The target is a bacterial DUF2442 domain-containing protein.

Target sequence: MNTSITRVDFGDKIYIYLKSNDILTIPYSYTKKIQYAKKEQLLNYRIIGGGIGVHFEEIDEDISLNGIITYKINHELKAS

Starting minibinder: PLSEAEVDRAADRFREMLEEFAREIGHPSPLFELMAPLAVPVFARGVRAGAEPEEIGRRLIPLLRRVLAEGSGELEQ

A model of the two together, with the target as the first chain:
């Protein structure tokens, strides 16, 4: 794995921090479970697989670094 | 419609574009190393959907540059 997720912050968007000091952002609408979650539920997350993903225990949702990157590429392609 | 062989050849040409881009930036970051292989399936899906291979390739490279610049701060000055 070339880089990995180290932590997540929740502001106007979801900020995904990488070991490489890069930051990726995704909207709260990234999945329906995340979109309709309370902030408190999102704060109760765990980094899984050494940084390949994030698990949100209270909403039973996983998101992956590879999935986030693929989303960013697709989303930027549509916007342009 | 393109055959799978034609799509694969187009994807190989896109990989060559990615290699040229990597040489242009001079020191591909760990994020680039992860992103580049993930861009290939996006390229192939677009080509299968009818996008011109050269056009979608030309659009994807600047998008990758933007994501890298945003995340790394390498364009700070």
């Amino acid at each position: 794995m070339n880089t990995s997720i180290t932590r997540v912050d929740f502001g106007d968007k979801i900020y995904i921090y990488l070991k490489s000091n890069d930051i990726l952002t995704i909207p709260y609408s990234y999945t329906k479970k995340i979109q309709y979650a309370k902030k408190e539920q999102l704060l109760n997350y765990r980094i899984i697989g050494g940084g390949i993903g994030v698990h949100f225990e209270e909403i039973d949702e996983d998101i992956s670094l590879n999935g986030i990157i693929t989303y960013k590429i697709n989303h930027e392609l549509k916007a342009s | 419609p393109l055959s799978e062989a034609e799509v694969d050849r187009a994807a190989d040409r896109f990989r060559e574009m990615l290699e040229e881009f990597a040489r242009e930036i001079g020191h591909p970051s760990p994020l680039f190393e992860l992103m580049a292989p993930l861009a290939v399936p996006v390229f192939a899906r677009g080509v299968r959907a009818g996008a011109e291979p050269e056009e979608i390739g030309r659009r994807l490279i600047p998008l990758l540059r933007r994501v890298l610049a945003e995340g790394s701060g390498e364009l700070e000055q």

All structures and outcomes here are computed, by predicting each complex and assessing its interface, rather than measured.

## Variant 1: position 46

The first swap is G to R at position 46 in the binder's second helix, where glycine has no steady target contact. It is predicted to be helpful, and this variant becomes the incumbent. The arginine rests against target L77, probably covering that leucine with the aliphatic part of its side chain.

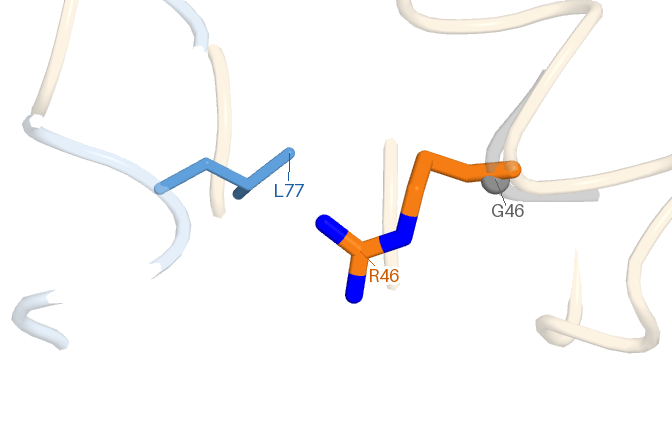
G to R at position 46 beside target L77, with the old side chain gray, the new one orange and target residues blue. Each close-up shows one of several predicted models, with close polar atoms joined by dashes; the text counts only contacts that most of the models share.

## Variant 2: positions 33 and 59

E to L at position 33 comes with R to W at position 59. Binder E33 grazes target M1 and N2, while R59, in the third helix, lies against target L77 and hydrogen-bonds to its backbone and to S80. Predicted affinity is far lower, so the incumbent stays. No reliable pose emerges, and neither swap can be blamed alone.

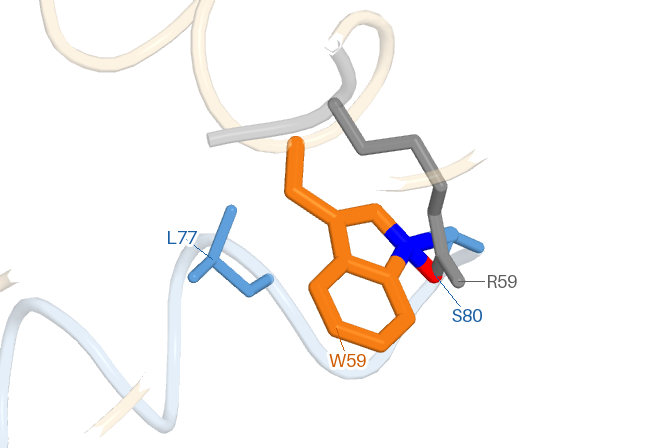
R to W at position 59, with target L77 and S80.

## Variant 3: positions 31 and 59

L to F at position 31 replaces a leucine touching target D22, and R to V at position 59 replaces the arginine bonded to target L77 and S80. The pair underperforms badly in silico and is dropped. The model cannot place this binder with confidence, leaving no contacts to interpret.

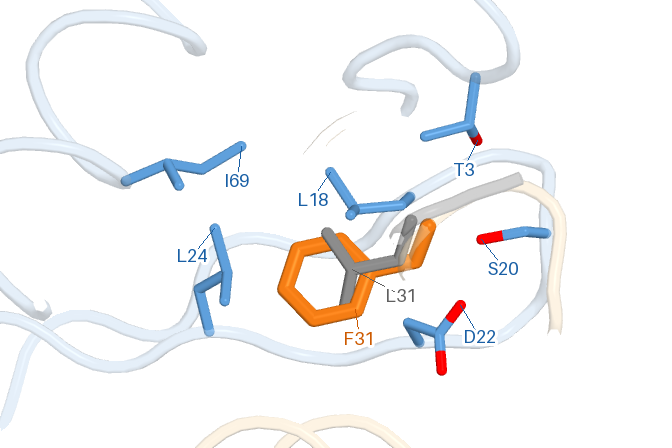
L to F at position 31, with target T3, L18, D22, L24 and I69.

## Variant 4: position 71

G to A at position 71 adds a methyl to a third-helix residue whose backbone hydrogen-bonds to that of target I23. By the model, this variant is far more likely to bind, and it takes over as incumbent. Alanine keeps the bond and touches target D22. Binder L31, M35 and Q77 also gain contacts with target I69, I73 and K13, respectively. The methyl may fill a small space while steadying the helix.

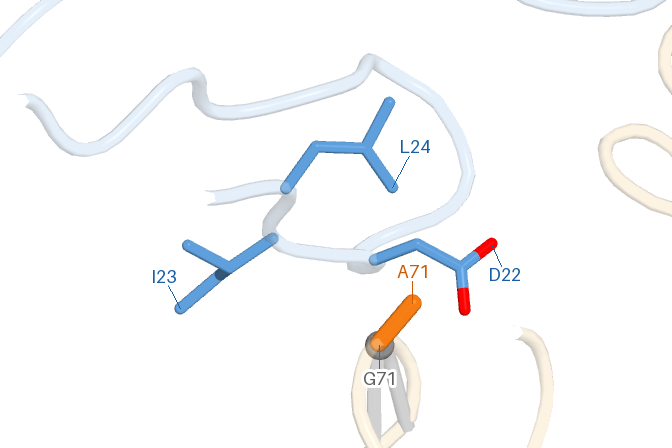
G to A at position 71, with target D22, I23 and L24.

## Variant 5: position 34

L to Q at position 34 changes a second-helix leucine lying against target L65 and I69. The swap is predicted to be harmless but is not kept. Glutamine retains both contacts and hydrogen-bonds to target N66 and the T3 backbone, which may offset the cost of burying an amide.

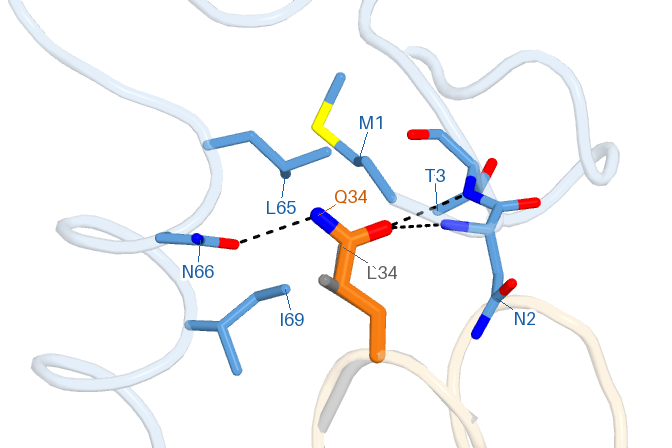
L to Q at position 34, with target T3, L65, N66 and I69.

## Variant 6: positions 42 and 59

V to P at position 42 is paired with R to D at position 59. Binder V42 sits against target I73 and N74, while R59 now only grazes target S80. Predicted affinity is lower, and the incumbent holds. Proline makes only glancing contacts, aspartate has no steady partner, and binder I56 loses target L77. Proline may distort the second helix, though its effect is not isolated.

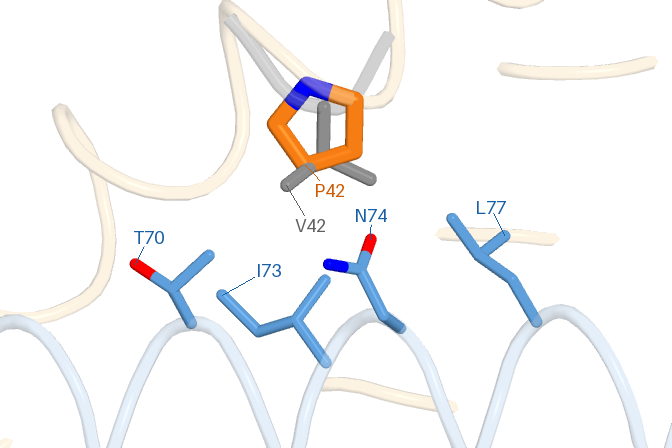
V to P at position 42, with target T70, I73, N74 and L77.

## Variant 7: positions 31 and 56

L to F at position 31 returns, with I to V at position 56. The leucine touches target D22 and I69, and the isoleucine target L77. Predicted affinity is essentially unchanged, and neither swap is kept. Phenylalanine also reaches target T3, L18 and L24, while the shorter valine loses L77. A gain and a loss may cancel, or both may be unimportant.

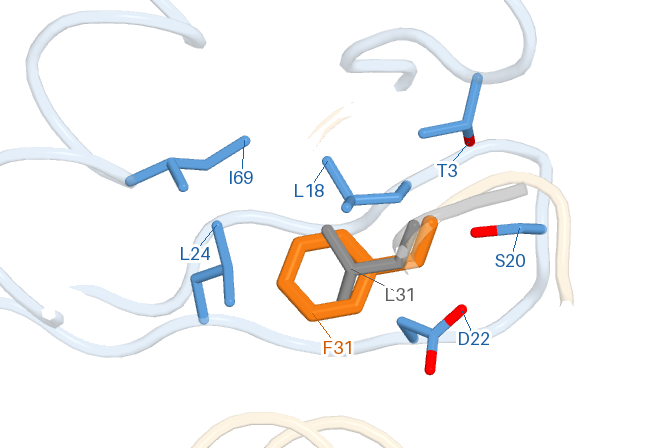
L to F at position 31, among target T3, L18, D22, L24 and I69.

## Variant 8: position 38

L to Y at position 38 enlarges a second-helix residue seated against target N66 and I69. This is predicted to be very harmful. Tyrosine keeps those neighbors, but binder L31 loses target I69, and binder Q77 loses hydrogen bonds to target K13 and T25. The ring may fit only by shifting the binder.

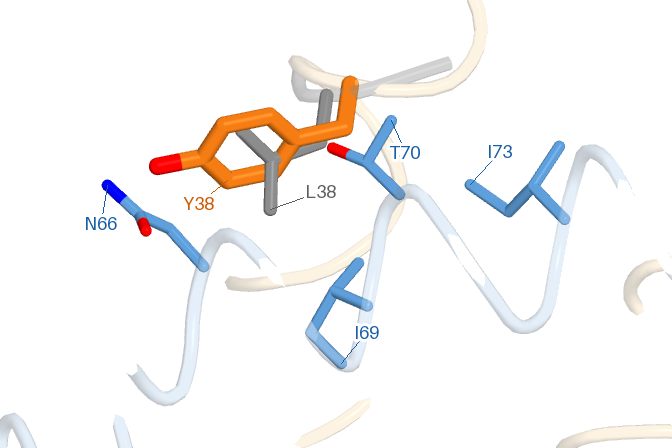
L to Y at position 38, with target N66, I69, T70 and I73.

## Variant 9: position 59

R to L at position 59 replaces the arginine that skims target S80. The variant performs on a par with the incumbent in silico and is set aside. Leucine just brushes target L77, suggesting that this position needs no positive charge in the present design.

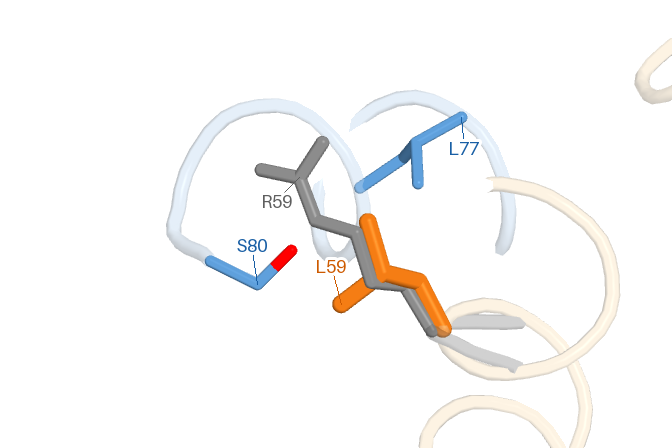
R to L at position 59, with target L77 and S80.

## Variant 10: position 64

L to N at position 64 changes a third-helix leucine resting on target I73. Binding is far less likely, by the model. Asparagine scarcely reaches I73, and binder Q77 loses hydrogen bonds to target K13, I23 and T25. A short polar side chain probably suits these hydrophobic surroundings poorly.

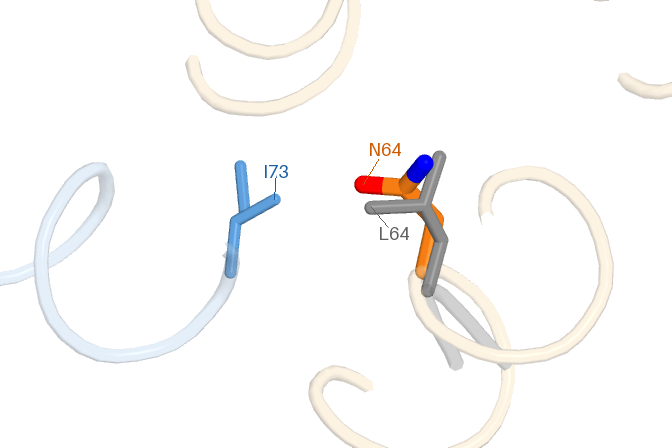
L to N at position 64, beside target I73.

## Variant 11: position 64

L to M at position 64 replaces the same leucine on target I73. This swap is predicted to be harmless, though the incumbent stays. Methionine has no steady target contact, so hydrophobic character, perhaps supporting the binder's own fold, seems to matter more than touching I73.

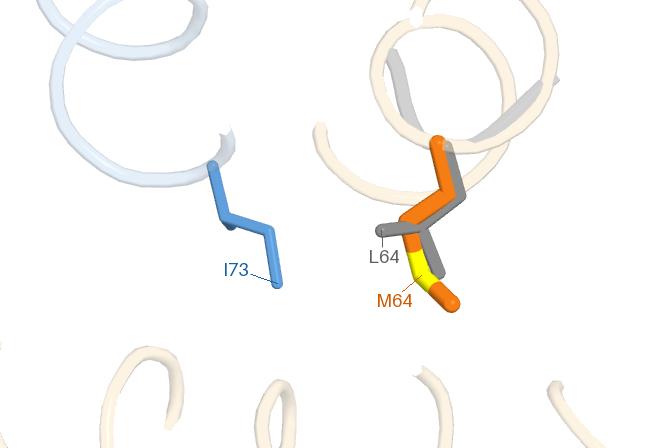
L to M at position 64, beside target I73.

## Variant 12: positions 70 and 71

E to L at position 70 accompanies A to G at position 71. Binder E70 lies near the similarly charged target E76, while A71 touches target D22 and bonds to the I23 backbone. Predicted affinity is much lower. Neither new residue holds a steady contact, and binder L63 and L64 lose target L77 and I73, respectively. Given variant 4, losing alanine plausibly outweighs any relief of charge repulsion.

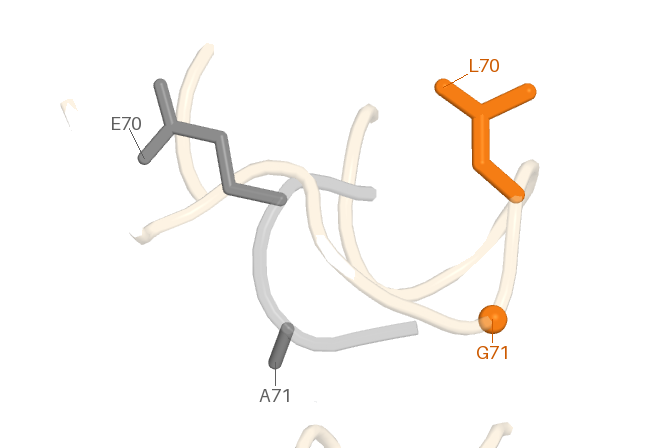
E to L at position 70 and A to G at position 71, with the old binder laid onto the new pose and no target residue close enough to draw.

## Variant 13: position 38

L to W at position 38 puts an indole where leucine meets target N66 and I69. The variant heavily underperforms in silico. Tryptophan keeps both contacts and hydrogen-bonds to N66, yet binder L31 and M35 lose target I69 and I73, respectively. As with tyrosine, bulk here appears to disturb packing elsewhere.

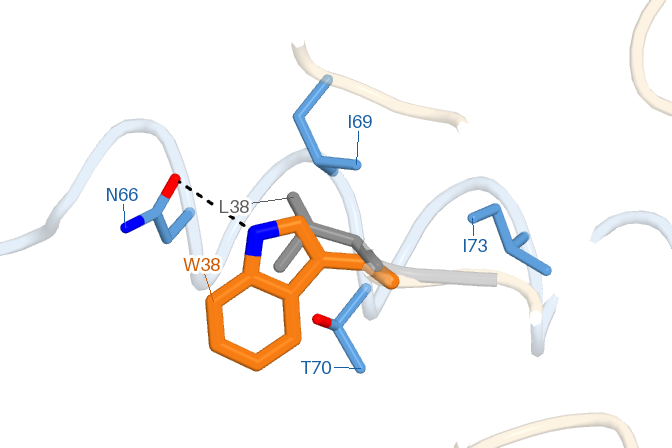
L to W at position 38, with target N66, I69, T70 and I73.

## Variant 14: position 71

A to L at position 71 enlarges the residue beside target D22 and I23. The swap is predicted to be strongly harmful. The backbone bond survives, but leucine lies against target L24 and K72 instead of D22, and binder Q77 loses bonds to target K13 and I23. The space that accepts a methyl probably cannot take leucine.

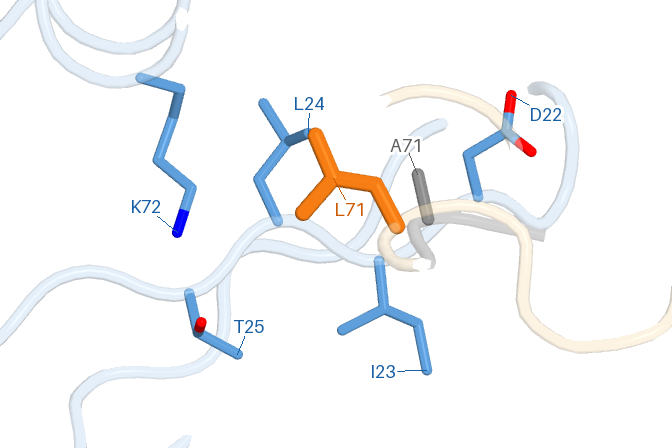
A to L at position 71, with target D22, I23, L24 and K72.

## Variant 15: position 39

A to Y at position 39 changes a second-helix alanine that only skims target I73. The model makes this variant less likely to bind. Tyrosine settles against I73, but binder L31, M35 and V42 lose target I69, I73 and N74, respectively. The ring seems to gain its contact at its neighbors' expense.

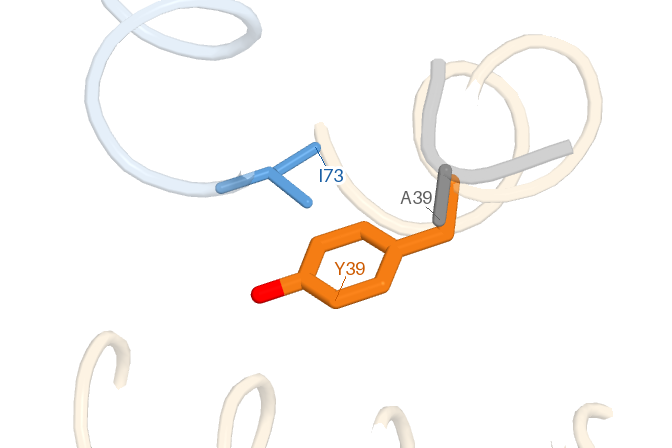
A to Y at position 39, beside target I73.

## Variant 16: position 64

L to R at position 64 puts a charge where leucine touches target I73. Predicted affinity falls sharply. Arginine forms a salt bridge with target D22, while binder L31, M35 and I56 lose target I69, I73 and L77, respectively. The ion pair apparently cannot repay the lost hydrophobic packing.

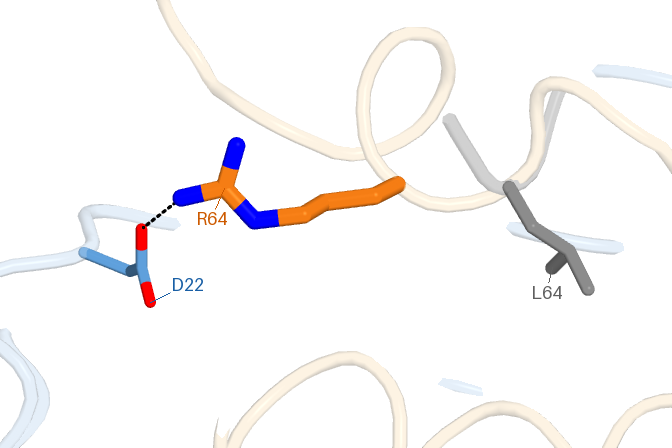
L to R at position 64, with target D22 and the old binder laid onto the new pose.

## Variant 17: positions 33 and 67

E to F at position 33 comes with V to L at position 67. Binder E33 grazes target N2, and V67 hardly reaches target K72 and E76. The variant outperforms the incumbent in silico and replaces it. Phenylalanine lies against target M1, and leucine against target K72, I73 and E76. Binder L31 trades target I69 for L18, and M35 loses target I73. Both swaps plausibly bury more nonpolar surface, but their contributions cannot be separated.

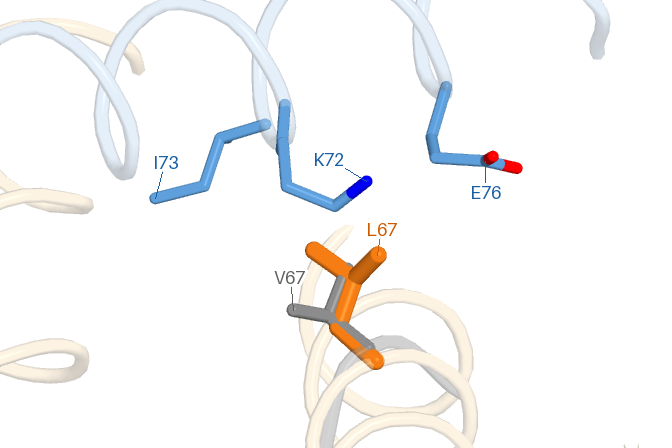
V to L at position 67, with target K72, I73 and E76.

## Variant 18: position 46

R to I at position 46 replaces the arginine covering target L77. Predicted affinity hardly moves, so arginine stays. Isoleucine touches the same leucine, supporting the idea that nonpolar contact matters here more than charge.

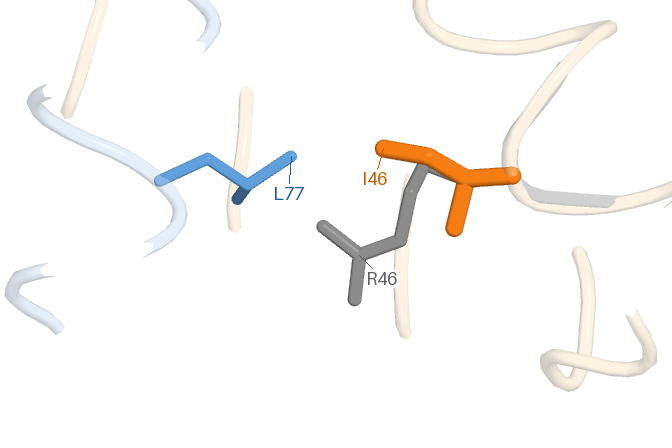
R to I at position 46, beside target L77.

## Variant 19: position 71

A to E at position 71 puts an acid in place of the alanine next to target D22 and I23. By the model, the variant is much less likely to bind. Glutamate keeps the backbone bond, touches target L24 and forms a salt bridge with target K72, but binder P30 loses target N2, and binder L31 loses target T3 and L18. As with leucine, size is the likely problem.

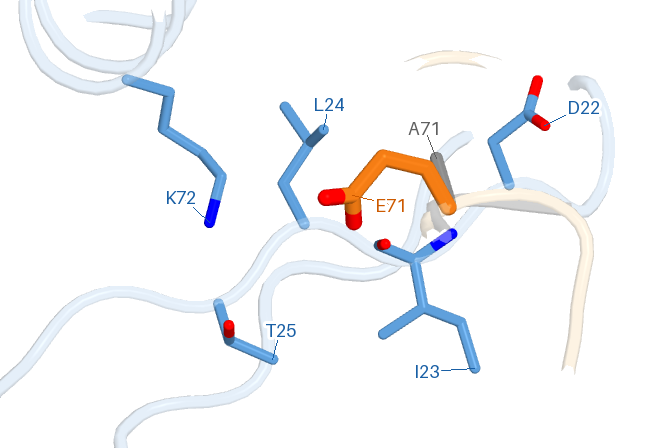
A to E at position 71, with target D22, I23, L24 and K72.

## The final design

Variant 17 is the best overall, with far higher predicted affinity than the start. It carries E to F at position 33, G to R at position 46, V to L at position 67 and G to A at position 71.

Final sequence: PLSEAEVDRAADRFREMLEEFAREIGHPSPLFFLMAPLAVPVFARRVRAGAEPEEIGRRLIPLLRRLLAEASGELEQ

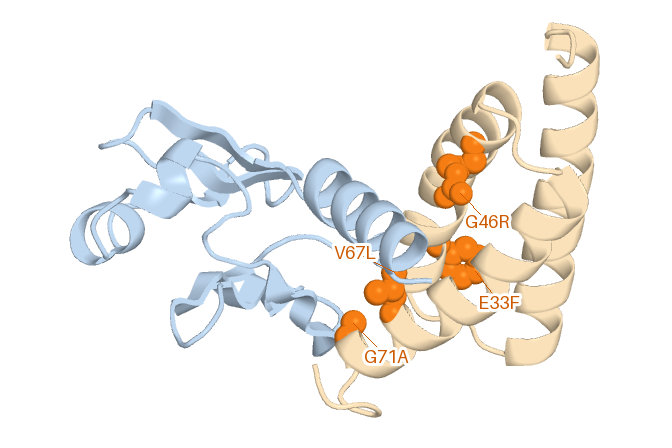
The final complex, with the target pale blue, the binder pale orange and side chains that differ from the start as orange spheres.

The predictions favor a largely hydrophobic binder face along target I69, I73 and L77. Binder L34, M35, L38, V42 and R46 supply it from the second helix, and I56, L60, L63, L64 and L67 from the third. Around it, binder P30, L31 and F33 cover the target's N terminus, R66 pairs with target E76, and A71 and Q77 hydrogen-bond to the target strand bearing I23 and T25.

On the binder, the model prefers alanine at 71, leucine over aromatics at 38, alanine over tyrosine at 39, and leucine or methionine at 64. It also favors a side chain at 46 that reaches target L77, and F33 together with L67. Glutamine at 34 and leucine at 59 are tolerated. The predictions argue against glycine or larger residues in place of A71, polar or charged residues at 64, and possibly proline at 42. A new hydrogen bond or salt bridge is not expected to help if it unseats the surrounding packing.